# Designing a nanobody against a Moorena DUF433 protein

The target is a DUF433 domain-containing protein from an unclassified Moorena.

Target sequence: MSIQQITTEYIAIDPDYCYGKPRIAGTRMPVAAIAEMYLEMKESLEEIAHKYDLSLAQVHGAMAYYTKGNREQGTGNRE

Starting nanobody: EVQLVESGGGLVQAGGSLRLSCVASGITSDFDDLAWYRQPPGNERDWVATILSSGDPPADSVKGRFTVSRDNAKNTLYLQMNSLEPEDTATYYCWDFFLHIWGQGTLVTVSS

Folding the sequences together gives this model.
């Protein structure tokens, strides 16, 4: 039985989908993938939106969600 | 468990062509959304192309020299690389961003 939660305007969590990992609502794109592209692969948010057919609002929403979670882990200013 | 395996890399002279393959092993419900990245020696991983289930590959894949395609019957995605230049030398990876899984990479070396 899957339950989809919209945790922000843009983020959904479904325990039976993508191992329950947060993703951009209405897409298959996990928040973690957006964060990896931005932080590790150094892509701009505009580039990510274009390359994956996403809105800039969706990509910003994913990063806002990611940053909120990482603040609880005490990650600081790491890349 | 799902694993991605790239193949088709090798040594090619400038101006040549190669076709890379990305095959998913294991159970995958949707091998529909994938990206190709490359990592030149000593540099960061760089986007090459994306295949989306929406069916619209991004334009301008390496100035139109690279084309993505898929064979659903074989659960295989391809990267056709034409007019290769020495700057295309890199390890090429397929990335299932939905499952957040990378392949191990296949080395492409383009000699002048």

All structures and outcomes here are computed predictions, and none is measured in an assay.

## Aspartate 33 to glutamate, serine 53 to aspartate, proline 58 to alanine

What do these swaps in the binder's CDR1 and CDR2 loops achieve? The variant scores about level with the starting design, which remains the current lead.

Glu33 keeps the salt bridge to the target's Arg28, and the binder's Asp53 and Asp32 form new ones, but its Asp30 loses one. Ala58 gives up proline's faint contact with target Lys51. Gathering more acids around one arginine seems to bring little.

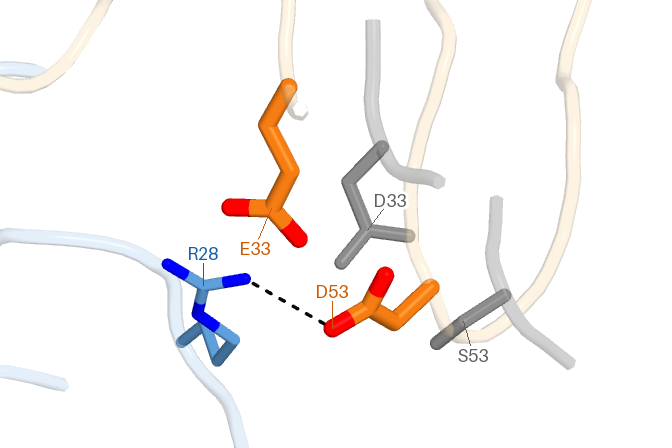
Aspartate 33 to glutamate and serine 53 to aspartate beside target Arg28, with old side chains gray, new ones orange and target residues blue. These views use one predicted model apiece and draw its polar contacts as dashes; a bond that most other predictions lack is treated as absent in the text.

## Phenylalanine 97 to methionine

Can a flexible chain replace this CDR3 ring? The swap is predicted to diminish binding and is dropped.

Phe97 rests against the target's Met29 and Tyr52, a plausible home for a flat, nonpolar ring. The methionine variant cannot be placed reliably on the target, so its contacts are unknown.

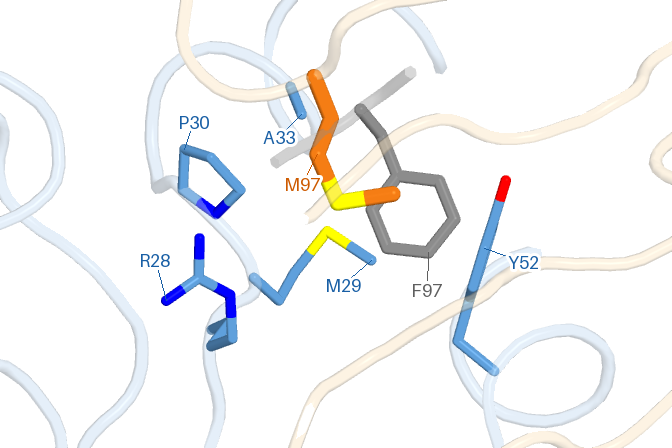
Phenylalanine 97 to methionine, with target Met29, Ala33 and Tyr52.

## Leucine 52 to tryptophan, proline 57 to lysine

How does CDR2 take a large ring and a positive charge? The pair is expected to enhance affinity, and this variant becomes the current lead.

Pro57 has no lasting contact, whereas Lys57 forms a salt bridge with the target's Asp53, lies against its Lys51 and hydrogen-bonds to its His50 backbone. Trp52 trades leucine's packing against target Tyr52 for glancing contacts. Lysine looks the likelier contributor, though neither swap is tested alone.

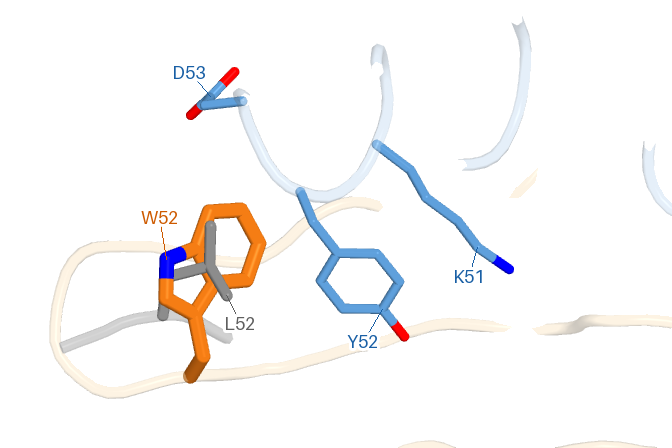
Leucine 52 to tryptophan, with target Lys51, Tyr52 and Asp53.

## Histidine 100 to tyrosine

What does a bigger ring do at this CDR3 position? It scores far below the current lead, so histidine stays.

His100 sits against Ala32 and Glu36 on a target helix. Tyrosine may be too bulky there, but the variant yields no dependable structure to confirm that.

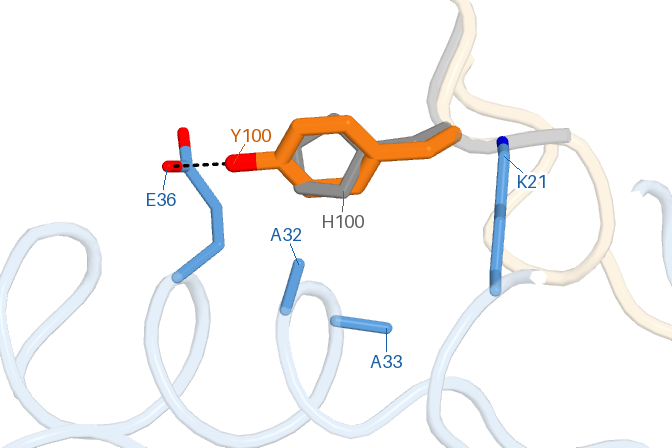
Histidine 100 to tyrosine, with target Ala32, Ala33 and Glu36.

## Aspartate 33 to phenylalanine, glycine 55 to threonine, histidine 100 to leucine

What happens with one swap in each CDR? Together they are predicted to boost binding, and all three carry forward.

Phe33 gives up aspartate's salt bridge but packs against the target's Arg28 and Met29, while the binder's Asp32 takes over pairing with that arginine. Leu100 covers target Ala32 and Ala33, where histidine meets Ala32 and Glu36. Thr55, like glycine, makes no stable contact. A better match between nonpolar surfaces may explain the gain, though no single swap can claim it.

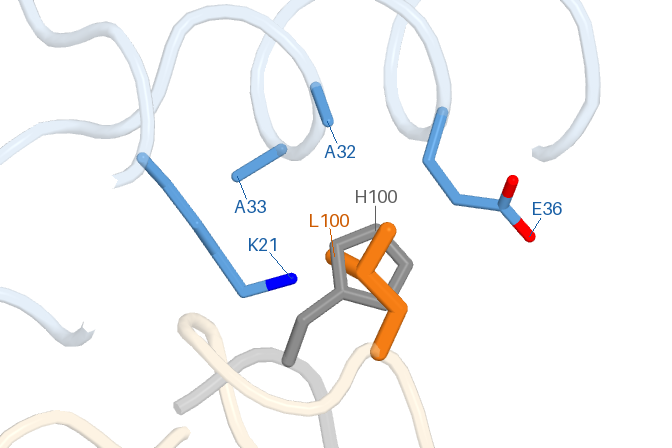
Histidine 100 to leucine, with target Ala32, Ala33 and Glu36.

## Tryptophan 52 to phenylalanine, tryptophan 95 to glutamine

Can two tryptophans give way to smaller residues? The change is predicted to be highly damaging and is discarded.

In CDR3, Trp95 spans the target's Ala33, Glu36, Met37 and Met41, while Gln95 only grazes Met41. Phe52 keeps target Tyr52 and adds Arg28 and Met29, so the loss more likely comes from uncovering the methionine-rich patch.

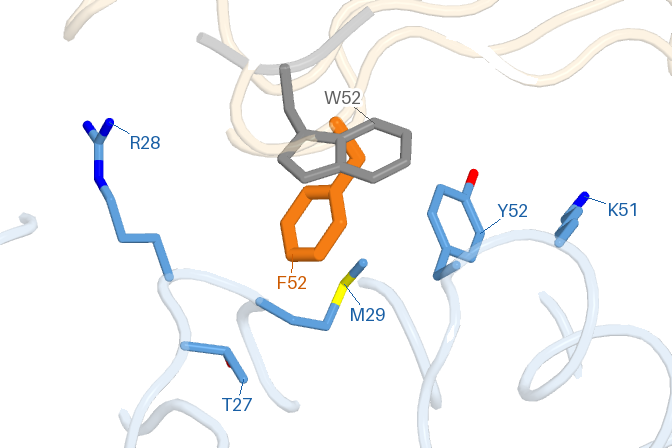
Tryptophan 52 to phenylalanine, with target Arg28, Met29 and Tyr52.

## Aspartate 32 to glutamate, serine 53 to arginine, phenylalanine 98 to leucine

How do two longer charged residues and a CDR3 leucine fare? The variant is far inferior by the score, and the current lead stands.

Phe98 touches the target's Cys18, Tyr19, Arg28 and Pro30, but leucine reaches only the first two. Glu32 preserves the salt bridge to target Arg28, and Arg53 finds no steady partner. Lost packing is a plausible cause, although the added positive charge near Arg28 could also matter.

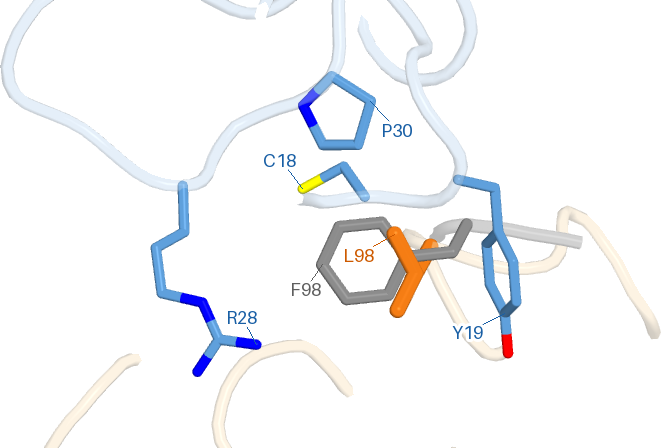
Phenylalanine 98 to leucine, with target Cys18, Tyr19, Arg28 and Pro30.

## Phenylalanine 98 to histidine, leucine 100 to tyrosine

Do polar rings suit this stretch of CDR3? They are expected to reduce affinity sharply, and neither is kept.

Of phenylalanine's target partners, His98 retains only Cys18, adding a backbone hydrogen bond with Lys21. Tyr100 holds target Ala32 but not Ala33, and the binder's Trp95 loses target Ala33 and Met37. The disturbance appears to spread beyond the swapped residues.

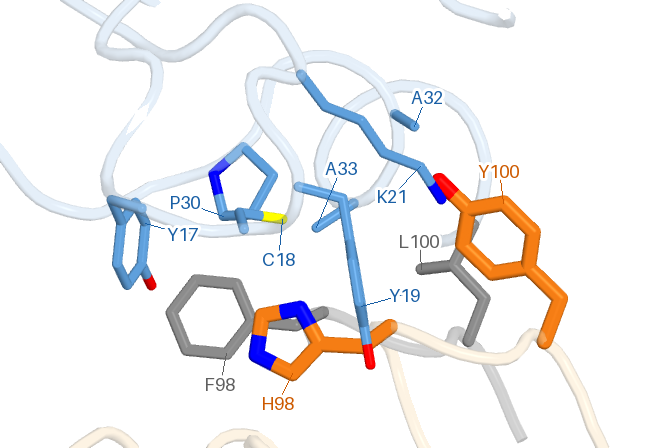
Phenylalanine 98 to histidine and leucine 100 to tyrosine, with target Cys18, Lys21, Ala32 and Ala33.

## Leucine 100 to glutamate

What about an acid at position 100? It scores far below leucine and is set aside.

No trustworthy model of the complex emerges. Chemistry suggests that the target's Ala32 and Ala33, which leucine covers, offer a charge nothing, and that its nearby Glu36 could repel one more acid.

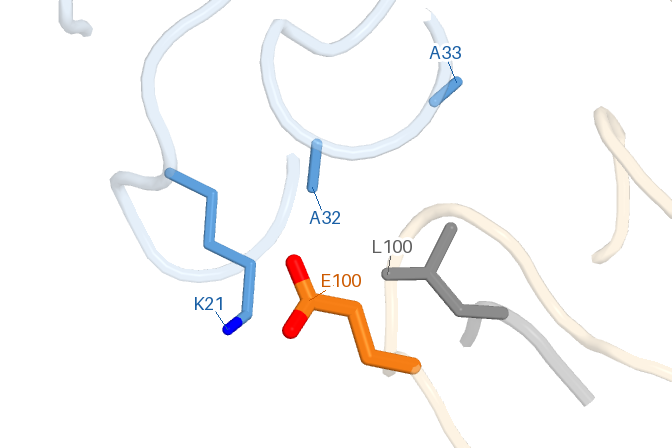
Leucine 100 to glutamate, with target Lys21, Ala32 and Ala33.

## Leucine 100 to phenylalanine

Does a purely nonpolar ring fit here? It is predicted to diminish binding greatly, so leucine remains.

Phe100 keeps target Ala32 and loses Ala33, and the binder's Trp95 again parts from target Ala33 and Met37. This echoes the variant with His98 and Tyr100, suggesting that a large ring props the binder away from the helix.

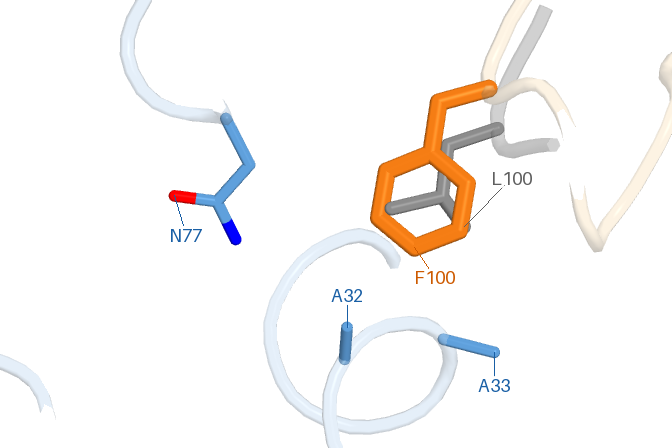
Leucine 100 to phenylalanine, with target Ala32 and Ala33.

## Phenylalanine 33 to tyrosine

What does one added hydroxyl do in CDR1? The variant is inferior by the score and is not adopted.

Tyr33 still meets the target's Arg28 but no longer its Met29, and the binder's Asp32 loses its salt bridge. Accommodating the polar group may shift the ring and its neighbors.

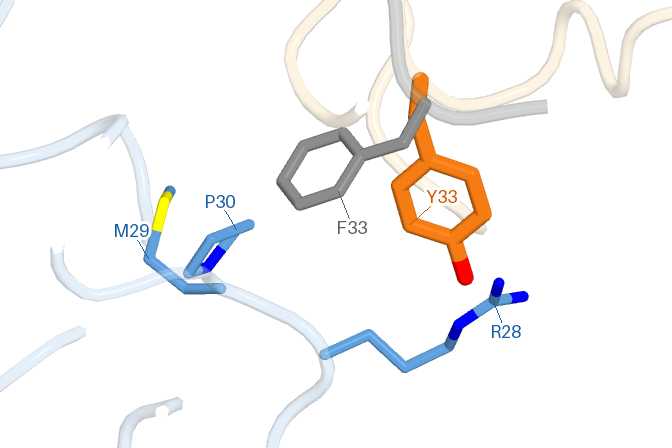
Phenylalanine 33 to tyrosine, with target Arg28, Met29 and Pro30.

## Tryptophan 52 to valine

How does a small branched residue fare in CDR2? It is predicted to be advantageous, making this variant the current lead.

Trp52 leans on the target's Tyr52, whereas Val52 merely brushes its Arg28. The contacts do not explain the gain, though they suggest that bulk is unnecessary here.

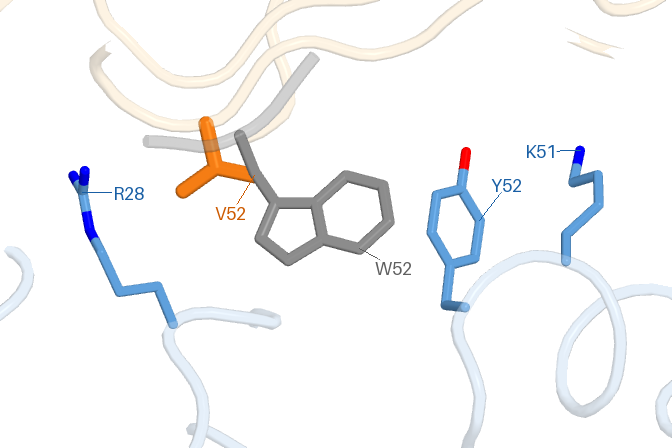
Tryptophan 52 to valine, with target Arg28, Lys51 and Tyr52.

## Tryptophan 95 to isoleucine, phenylalanine 97 to threonine

Can CDR3 also use smaller branched residues? The variant scores far below the current lead, which keeps both rings.

Between them, Trp95 and Phe97 cover the target's Met29, Ala33, Glu36, Met37, Met41 and Tyr52. The replacements probably cannot fill that space, but their placement is too uncertain to tell.

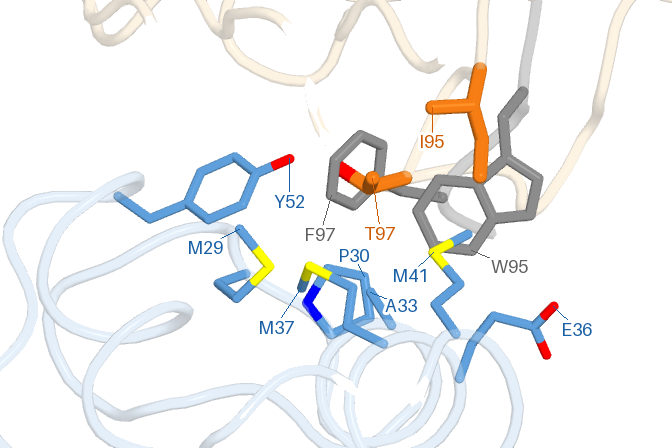
Tryptophan 95 to isoleucine and phenylalanine 97 to threonine, with target Met29, Met37, Met41 and Tyr52.

## Threonine 28 to isoleucine, phenylalanine 33 to asparagine, phenylalanine 98 to leucine

What follows from two CDR1 swaps and one in CDR3? They are expected to reduce affinity, and none carries forward.

Asn33 loses all of phenylalanine's packing against target Arg28, Met29 and Pro30. Leu98 again misses target Arg28 and Pro30, though it gains a backbone hydrogen bond with Lys21. Binder position 28 has no steady contact either way. Thinner coverage of this target loop is the likely cost.

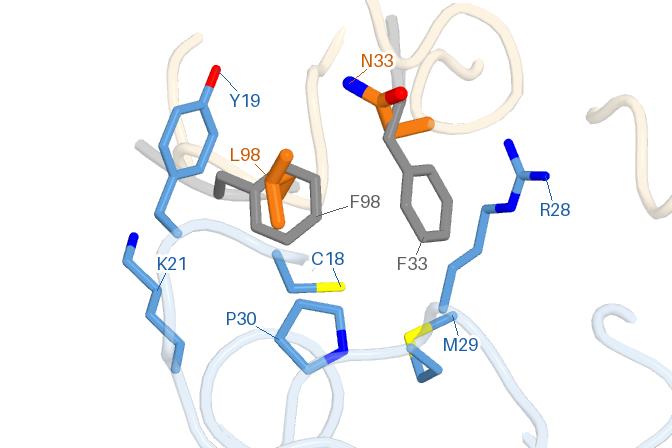
Phenylalanine 33 to asparagine and phenylalanine 98 to leucine, with target Lys21, Arg28, Met29 and Pro30.

## Phenylalanine 33 to leucine

Is a nonpolar chain without a ring enough at position 33? The swap is predicted to be very damaging, and phenylalanine stays.

Leu33 touches the target's Arg28 but loses its Met29 and Pro30. Taken with the tyrosine result, this suggests that the site favors both the breadth of a ring and a nonpolar edge.

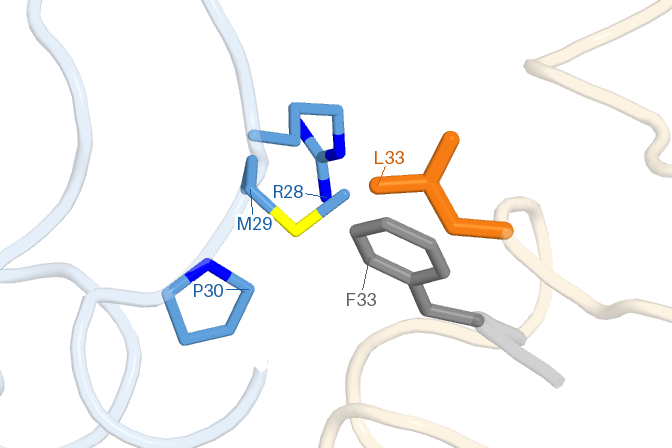
Phenylalanine 33 to leucine, with target Arg28, Met29 and Pro30.

## Phenylalanine 98 to valine

How does valine do at this CDR3 position? It is far inferior by the score and is dropped.

Val98 holds only target Cys18, giving up Tyr19, Arg28 and Pro30. The binder's Leu99 picks up Tyr19, apparently without making up the difference. This lone swap supports the idea that Phe98 matters because it bridges two stretches of target loop.

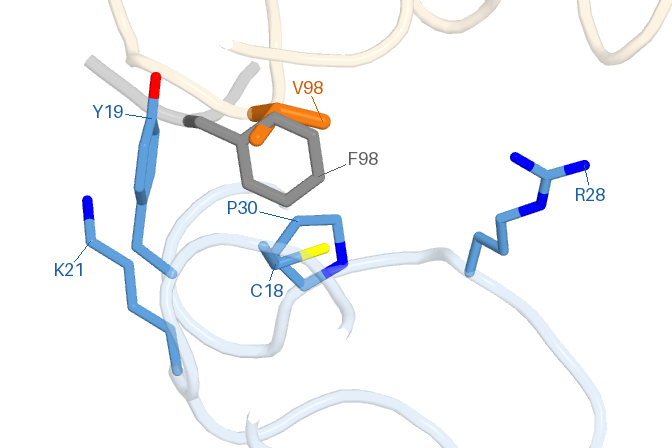
Phenylalanine 98 to valine, with target Cys18, Tyr19, Arg28 and Pro30.

## Aspartate 30 to asparagine, lysine 57 to arginine

What do conservative swaps in CDR1 and CDR2 bring? They are predicted to be tolerated, with no clear gain, so the current lead is unchanged.

Asn30 turns a faint contact with target Tyr19 into a backbone hydrogen bond. Arg57 exchanges lysine's contacts with target Lys51 for packing against Tyr52 and keeps the salt bridge to Asp53. Either positive residue seems to serve.

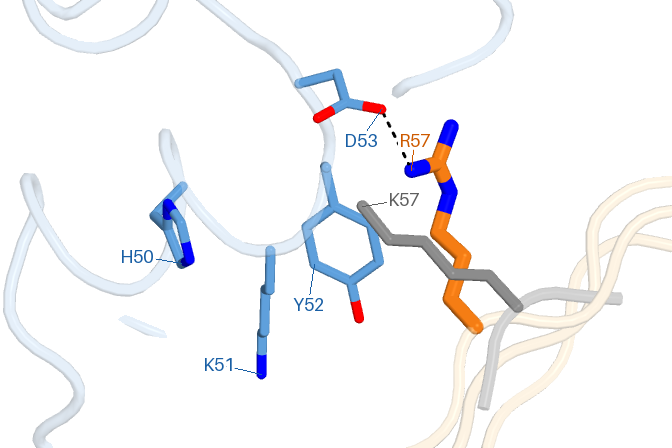
Lysine 57 to arginine, with target Lys51, Tyr52 and Asp53.

## The final design and what the target wants

The best design is the variant that introduces Val52, and it scores far above the start. Overall it changes aspartate 33 to phenylalanine, leucine 52 to valine, glycine 55 to threonine, proline 57 to lysine and histidine 100 to leucine. Its interface is predicted with confidence.

Final sequence: EVQLVESGGGLVQAGGSLRLSCVASGITSDFDFLAWYRQPPGNERDWVATIVSSTDKPADSVKGRFTVSRDNAKNTLYLQMNSLEPEDTATYYCWDFFLLIWGQGTLVTVSS

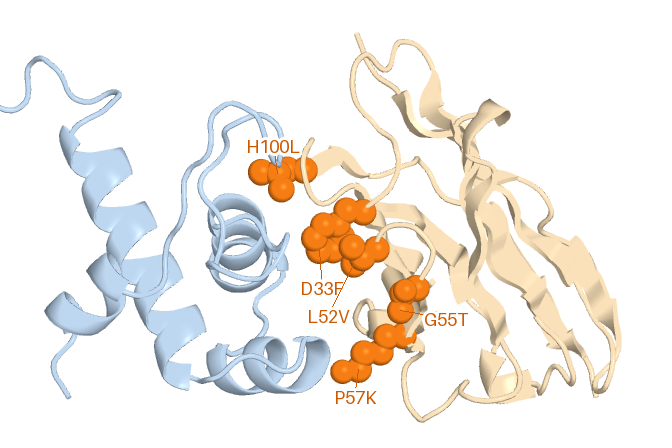
The final complex, with the target pale blue, the binder pale orange and side chains that differ from the start as orange spheres.

The predictions favor an aromatic core on the binder. Trp95 covers the target's Met37 and Met41, Phe97 its Met29 and Tyr52, Phe33 its Arg28 to Pro30 stretch, and Phe98 links that stretch to Cys18 and Tyr19. Beside this core they favor a medium-sized nonpolar leucine at binder position 100, facing two alanines, and valine over tryptophan at 52.

Around the core, the favored design pairs opposite charges: binder Asp32 with target Arg28, and a positive residue at 57 with target Asp53. The binder's Tyr37, Trp47, Thr50 and Trp102 also make contacts, but no variant tests them.

The predictions argue against shrinking the core rings or making them more polar, and against a large ring or an acid at position 100. They favor nonpolar side chains sized to each patch of the target.